Mutations in an antibody Fv modelled against a heavy metal transport/detoxification protein

The target is a heavy metal transport/detoxification protein (modular protein) from Actinomycetes, possibly a single domain of it.

Target sequence: MTQPSDVSRNLPMASNDTGPAESPADPGAPVTGTYAVDGMTCGHCAHAVTQELSAVAGVRDVQVDLVAGGTSTVTVVSDAPLDEAAVTAALEEAGDYTLV

Starting Fv, numbered sequentially along each chain: VH: QVQLVQSGAEVKKPGASVKVSCKASGYSHENNGISWVRQAPGQGIEWMGWIGLISGEKNYAQKVQGRVTMTTDRSTSTAYMDLRSLRSDDTAVYYCARAHLDYDDDTVPRVSLTVWGQGTTVTVSS VL: DVVMTQSPLSLPVTLGQPASISCRSSQSLLNSDGHNFLNWFQQRPGQSPRRLIYKASNRRSGVPDRFSGSGSGTDFTLKISRVEAEDVGFYYCMQNIQEPLTFGGGTKVEIK

Nothing here is measured: all structures and effects on binding are computed predictions.

If light R60->Y is engineered into the starting Fv, the target is predicted to find it a far looser partner. Light R60, in CDR-L2, only grazes target E92 and E93, and the mutant cannot be placed reliably. Losing a positive charge beside this acidic patch may matter, as may crowding by the new ring. The starting design remains the running best.

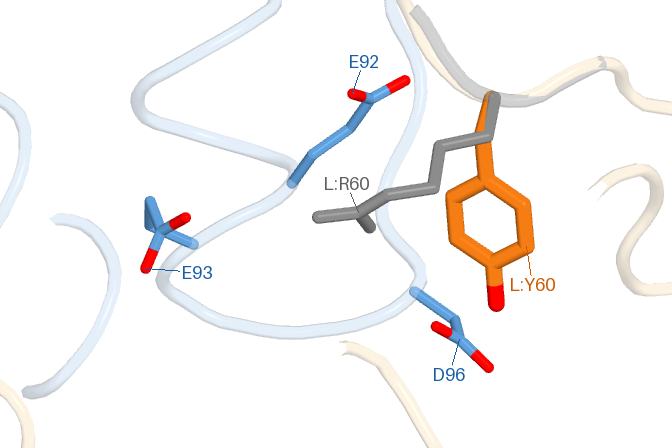
Light R60->Y, overlaid on the earlier pose, with target E92, E93 and D96 (in close-ups, old side chains are gray, new ones orange and target residues blue). Dashes in these pictures mark polar contacts in a single prediction; only those that persist from model to model count as bonds in the text.

With heavy I54->F, S112->A and T114->D, the modelled grip on the target loosens greatly. Heavy I54 has no persistent contact, whereas in CDR-H3, S112 hydrogen-bonds to target D96 and T114 skims it. No dependable pose emerges. Removing a hydroxyl and adding an acid near D96 could both hurt, but their effects cannot be separated.

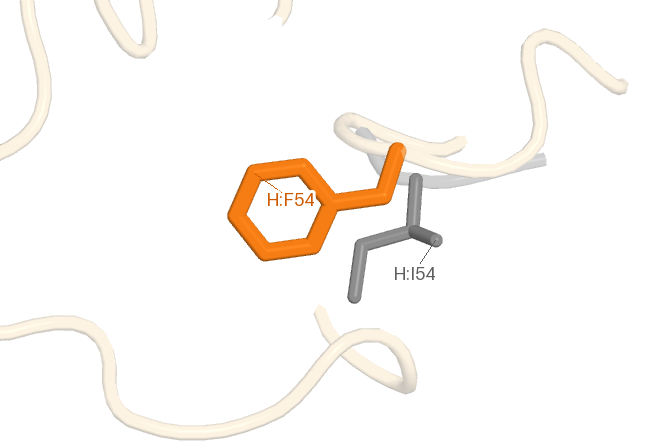
Heavy I54->F, overlaid on the earlier pose, with no target residue near enough to draw.

Following heavy H29->N and S112->Y, the Fv is expected to bind much more weakly. Heavy H29, in CDR-H1, rests on the target helix bearing A48, Q51 and E52 and hydrogen-bonds to the last two. Asparagine offers less packing surface, and tyrosine may be too bulky beside target D96, though the mutant's uncertain placement leaves both ideas untested.

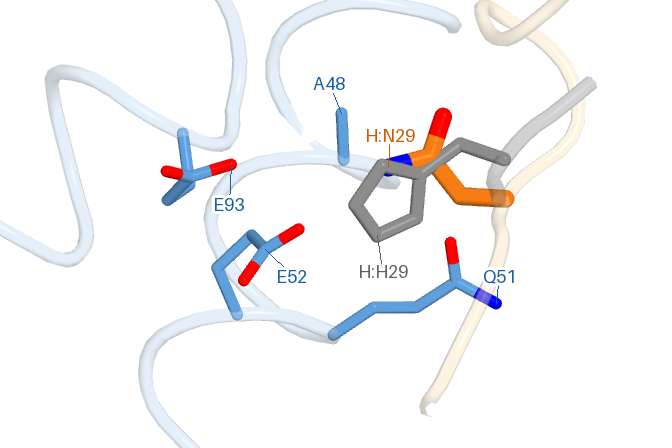
Heavy H29->N with target A48, Q51, E52 and E93.

The model suggests that heavy H100->Y with light Y54->R and R59->Y leaves affinity far lower than before. Originally, heavy H100 lies against target G95, light framework Y54 covers target D96 and T98, and light R59 brushes target E92. Without a trustworthy pose for the mutant, no single mutation can be blamed.

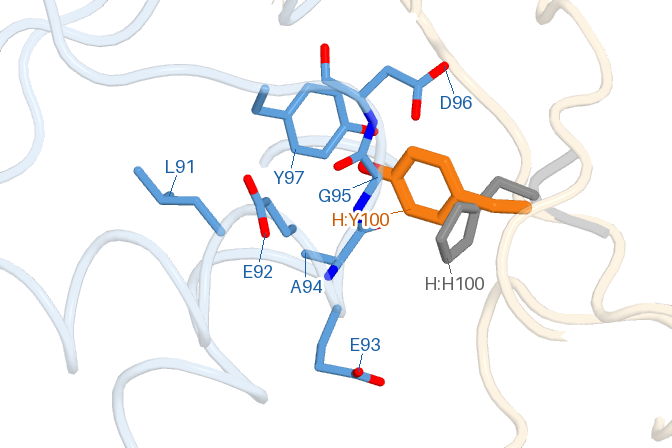
Heavy H100->Y, overlaid on the earlier pose, with target L91 through Y97.

The predicted outcome of heavy S28->I for engagement of the target is an improvement. Neither side chain at this CDR-H1 position makes lasting contact with the target. Elsewhere, the heavy V2 backbone gains a hydrogen bond to target E93, and heavy H100 settles against target A94. The branched isoleucine may act indirectly by shaping its loop. This mutant becomes the running best.

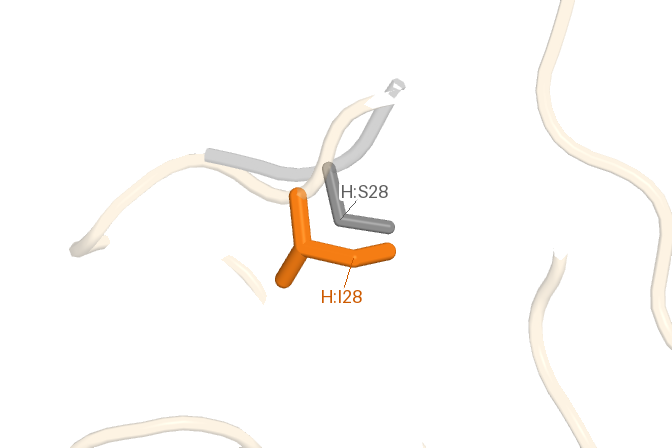
Heavy S28->I, with no target residue within drawing range.

It seems from the model that the heavy H29->W, R98->H mutant binds far less strongly than the running best. Tryptophan still covers target A48, Q51 and E52 but hydrogen-bonds only to E52, and nearby heavy Y27 loses its hold on Q51. In CDR-H3, the shorter, mostly neutral histidine gives up the salt bridge from heavy R98 to target E93. A few contacts form elsewhere, apparently too little to offset these losses.

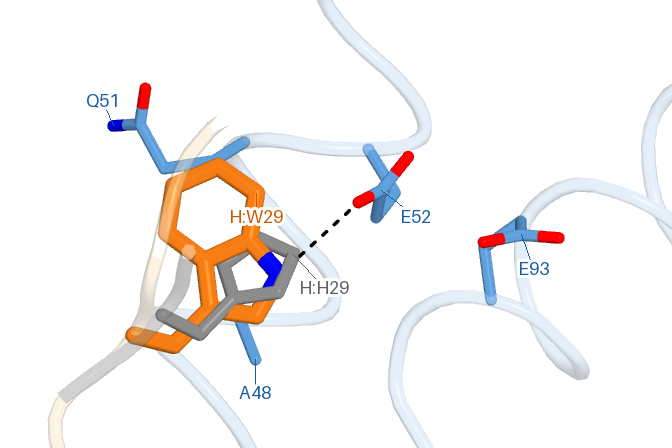
Heavy H29->W with target A48, Q51, E52 and E93.

If heavy Y27->K and D104->F are introduced, the target should, by prediction, find the Fv a tighter partner. Heavy K27 keeps the tyrosine's packing against target Q51 but not its hydrogen bond. In CDR-H3, heavy D104 touches only target T41, while phenylalanine also reaches A68 and G69, small loop residues that can accommodate a nonpolar ring. Heavy H100 also gains a hydrogen bond to the target A94 backbone, and heavy D102 meets target C45. Either mutation could be responsible, and both pass into the running best.

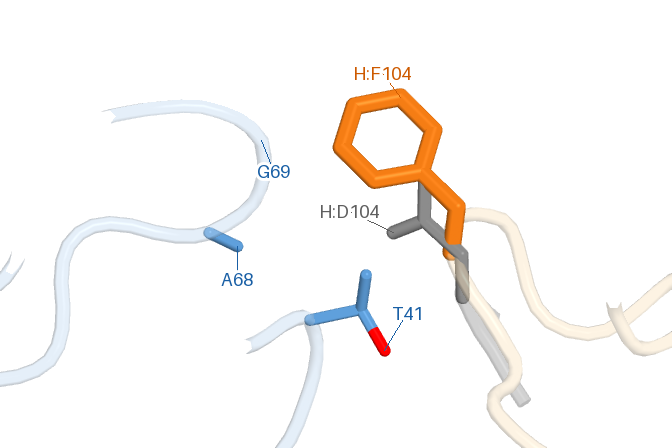
Heavy D104->F with target T41, A68 and G69.

With heavy K27->Y and S112->A plus light N31->H, the computed grip loosens. The restored tyrosine regains its hydrogen bond to target Q51. Heavy 112 scarcely reaches target D96 as serine or alanine, and light 31 stays off the interface. The loss may instead reflect a shift in CDR-H3, where heavy D102 leaves target C45 and the heavy Y103 backbone loses its bond to target T41.

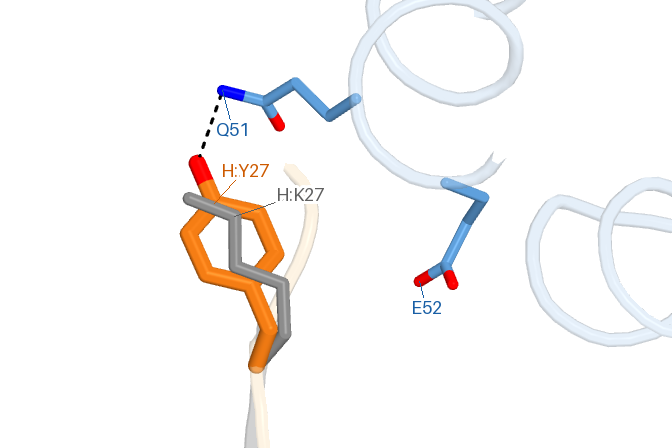
Heavy K27->Y with target Q51 and E52.

Following heavy S112->R with light N58->H and R59->P, predicted binding is much weaker. The arginine lies along target G95 and D96 and bonds to the G95 backbone, while light 58 and 59 remain marginal to target T98 and E92. However, heavy K27 slips off target Q51 and heavy H100 off A94. Proline might distort CDR-L2, but the contacts do not settle the cause.

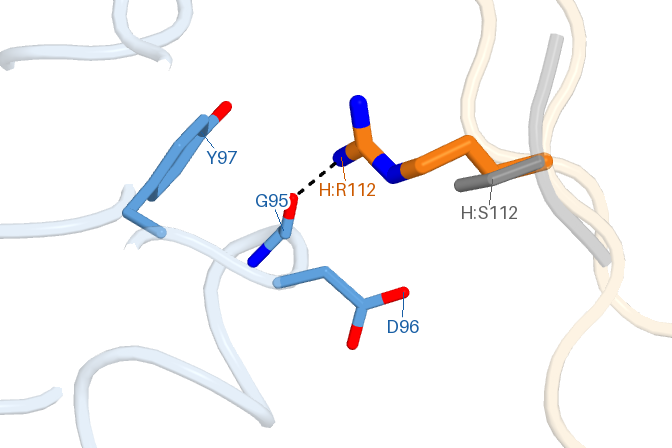
Heavy S112->R with target G95, D96 and Y97.

The model suggests that heavy H29->F leaves affinity lower than before. Phenylalanine covers target A48, Q51 and E52 as histidine does, but forms neither hydrogen bond, and heavy D102 parts from target C45. This single mutation implies that the site needs histidine's ring nitrogens as well as its flat shape.

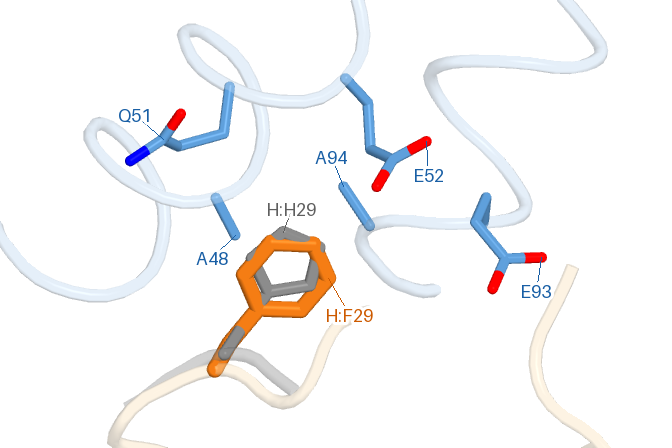
Heavy H29->F with target A48, Q51, E52, E93 and A94.

For light Y54->N, the computed outcome is essentially no change in engagement. The tyrosine spans target E92, D96 and T98 and hydrogen-bonds to E92, whereas asparagine just reaches D96. Light R60 now packs against E92 and forms a salt bridge with D96, which plausibly compensates. The running best keeps its tyrosine.

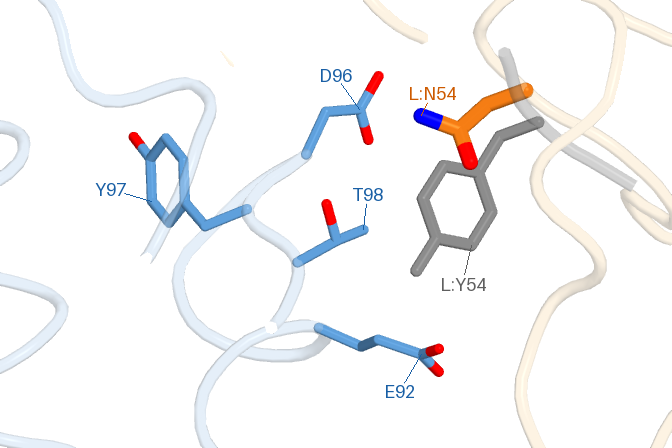
Light Y54->N with target E92, D96, Y97 and T98.

It seems that the mutant combining heavy L113->I with light Y54->N and R60->Y binds more strongly in the model than the running best. Light N54 sits against target D96, and light Y60 packs against E92 and D96 and hydrogen-bonds to D96, reaching much further than the arginine it replaces. Heavy 113 has no steady contact before or after. Heavy R98 gains a bond to the target E93 backbone, although light R51 loses its salt bridge to D96. Since light R60->Y alone fares badly, the smaller residue at light 54 may be making room for the ring. All three mutations are carried forward.

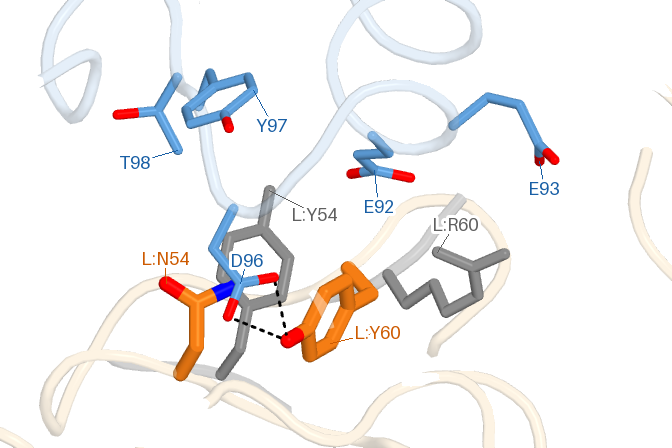
Light Y54->N and R60->Y with target E92, E93, D96, Y97 and T98.

If light N54->Y is engineered back in, the target is expected to find the Fv a looser partner. The tyrosine extends beyond target D96 to E92 and T98 and bonds to the Y97 backbone. Yet heavy H100 loses its bond to the target A94 backbone, and light N58 leaves T98. Tyrosines at both light 54 and 60 probably compete for the same patch, despite the added contacts.

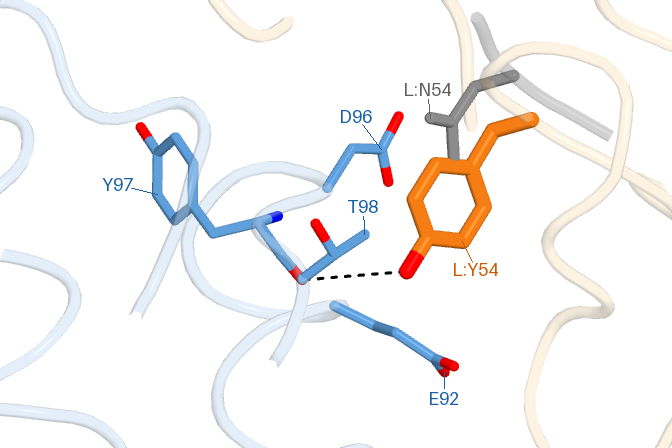
Light N54->Y with target E92, D96, Y97 and T98.

The predicted grip of the heavy S112->K mutant neither tightens nor loosens appreciably. Lysine trades serine's hydrogen bond to target D96 for one to the G95 backbone, while heavy V2 and R98 each lose a bond to target E93. A positive charge near D96 produces no salt bridge here, and serine stays.

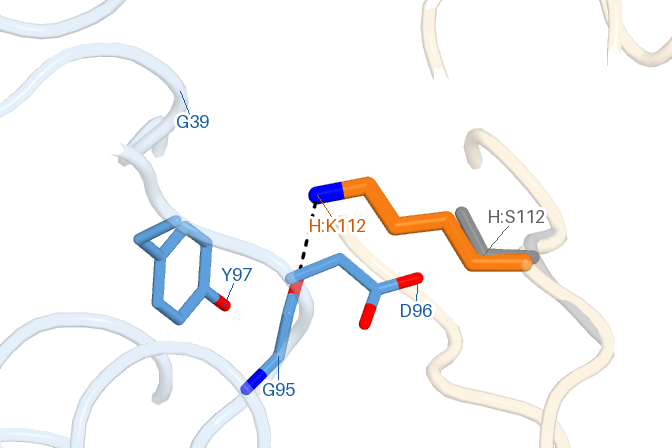
Heavy S112->K with target G39, G95, D96 and Y97.

Following light Y60->R, the Fv is computed to bind about as strongly as before. Arginine keeps the packing against target E92 and replaces the hydrogen bond to D96 with a salt bridge, and light R51 regains its own bridge to D96. With asparagine at light 54, either side chain evidently serves. This suggests that heavy L113->I contributes to the earlier gain, though its contacts do not show how. The running best retains light Y60.

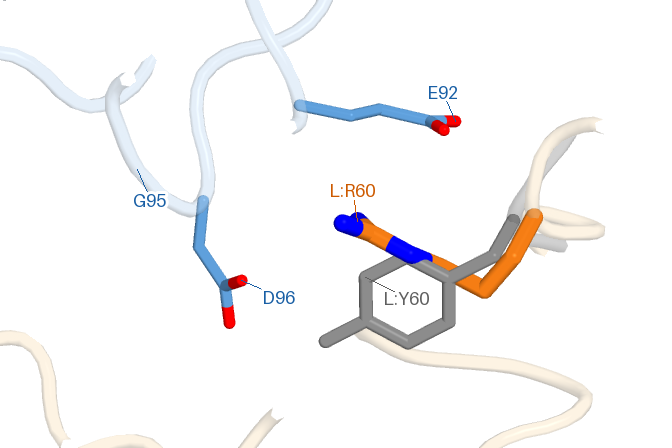
Light Y60->R with target E92, G95 and D96.

The model suggests that heavy R98->N with D102->E leaves affinity far lower. Asparagine loses both the salt bridge and the backbone hydrogen bond to target E93. Heavy D102 fits against target C45 and Y97 and hydrogen-bonds to Y97, whereas the longer glutamate only skims G39, T41 and Y97. Both mutations remove well-formed contacts, so either could account for the drop.

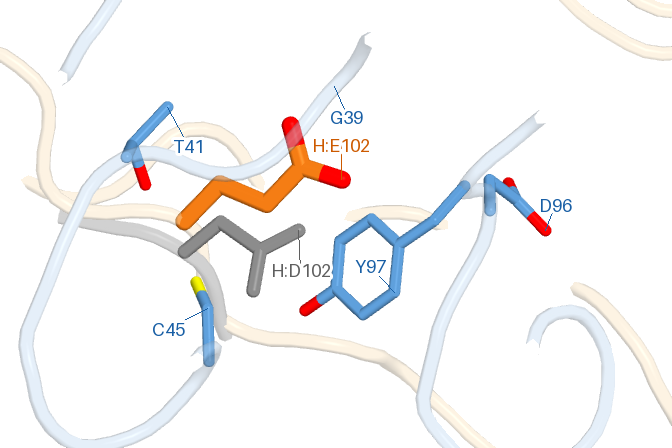
Heavy D102->E with target G39, T41, C45, D96 and Y97.

The modelled outcome of heavy F104->L is no real change in engagement. Leucine keeps the contact with target T41 but gives up A68 and G69, so the ring's extra reach appears dispensable. Phenylalanine stays in the running best.

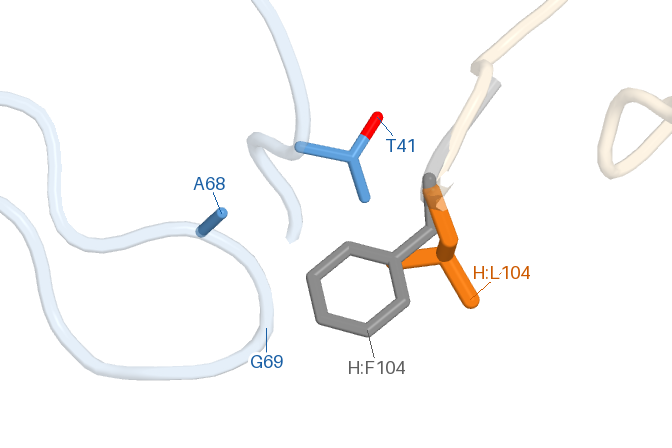
Heavy F104->L with target T41, A68 and G69.

The best design overall carries heavy Y27->K, S28->I, D104->F and L113->I with light Y54->N and R60->Y. It has a confidently modelled interface and is predicted to bind far better than the starting Fv.

Final Fv: VH: QVQLVQSGAEVKKPGASVKVSCKASGKIHENNGISWVRQAPGQGIEWMGWIGLISGEKNYAQKVQGRVTMTTDRSTSTAYMDLRSLRSDDTAVYYCARAHLDYFDDTVPRVSITVWGQGTTVTVSS VL: DVVMTQSPLSLPVTLGQPASISCRSSQSLLNSDGHNFLNWFQQRPGQSPRRLINKASNRYSGVPDRFSGSGSGTDFTLKISRVEAEDVGFYYCMQNIQEPLTFGGGTKVEIK

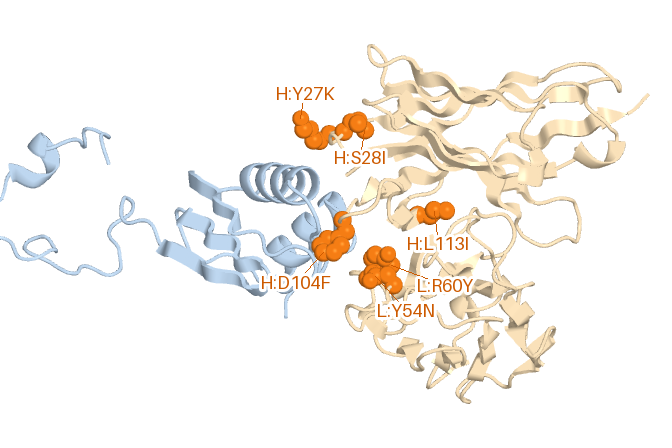
The final complex, with the target pale blue, the Fv pale orange and side chains that differ from the start as orange spheres.

Against this target, the predictions favor a ring that can hydrogen-bond at heavy 29, where histidine serves target Q51 and E52. They favor arginine at heavy 98 opposite target E93, histidine at heavy 100 along target A94 and G95, and the short aspartate at heavy 102 beside target C45 and Y97, although these three are changed only alongside other mutations. Phenylalanine or leucine suits heavy 104 over target T41.

Around target E92 and D96, the predictions favor a small polar residue at light 54 paired with tyrosine or arginine at light 60, with serine or lysine at heavy 112. Isoleucines at heavy 28 and, less certainly, heavy 113 appear to help without touching the target. They disfavor tyrosines at both light 54 and 60, a purely hydrophobic ring at heavy 29, and combinations that remove the salt bridge to target E93.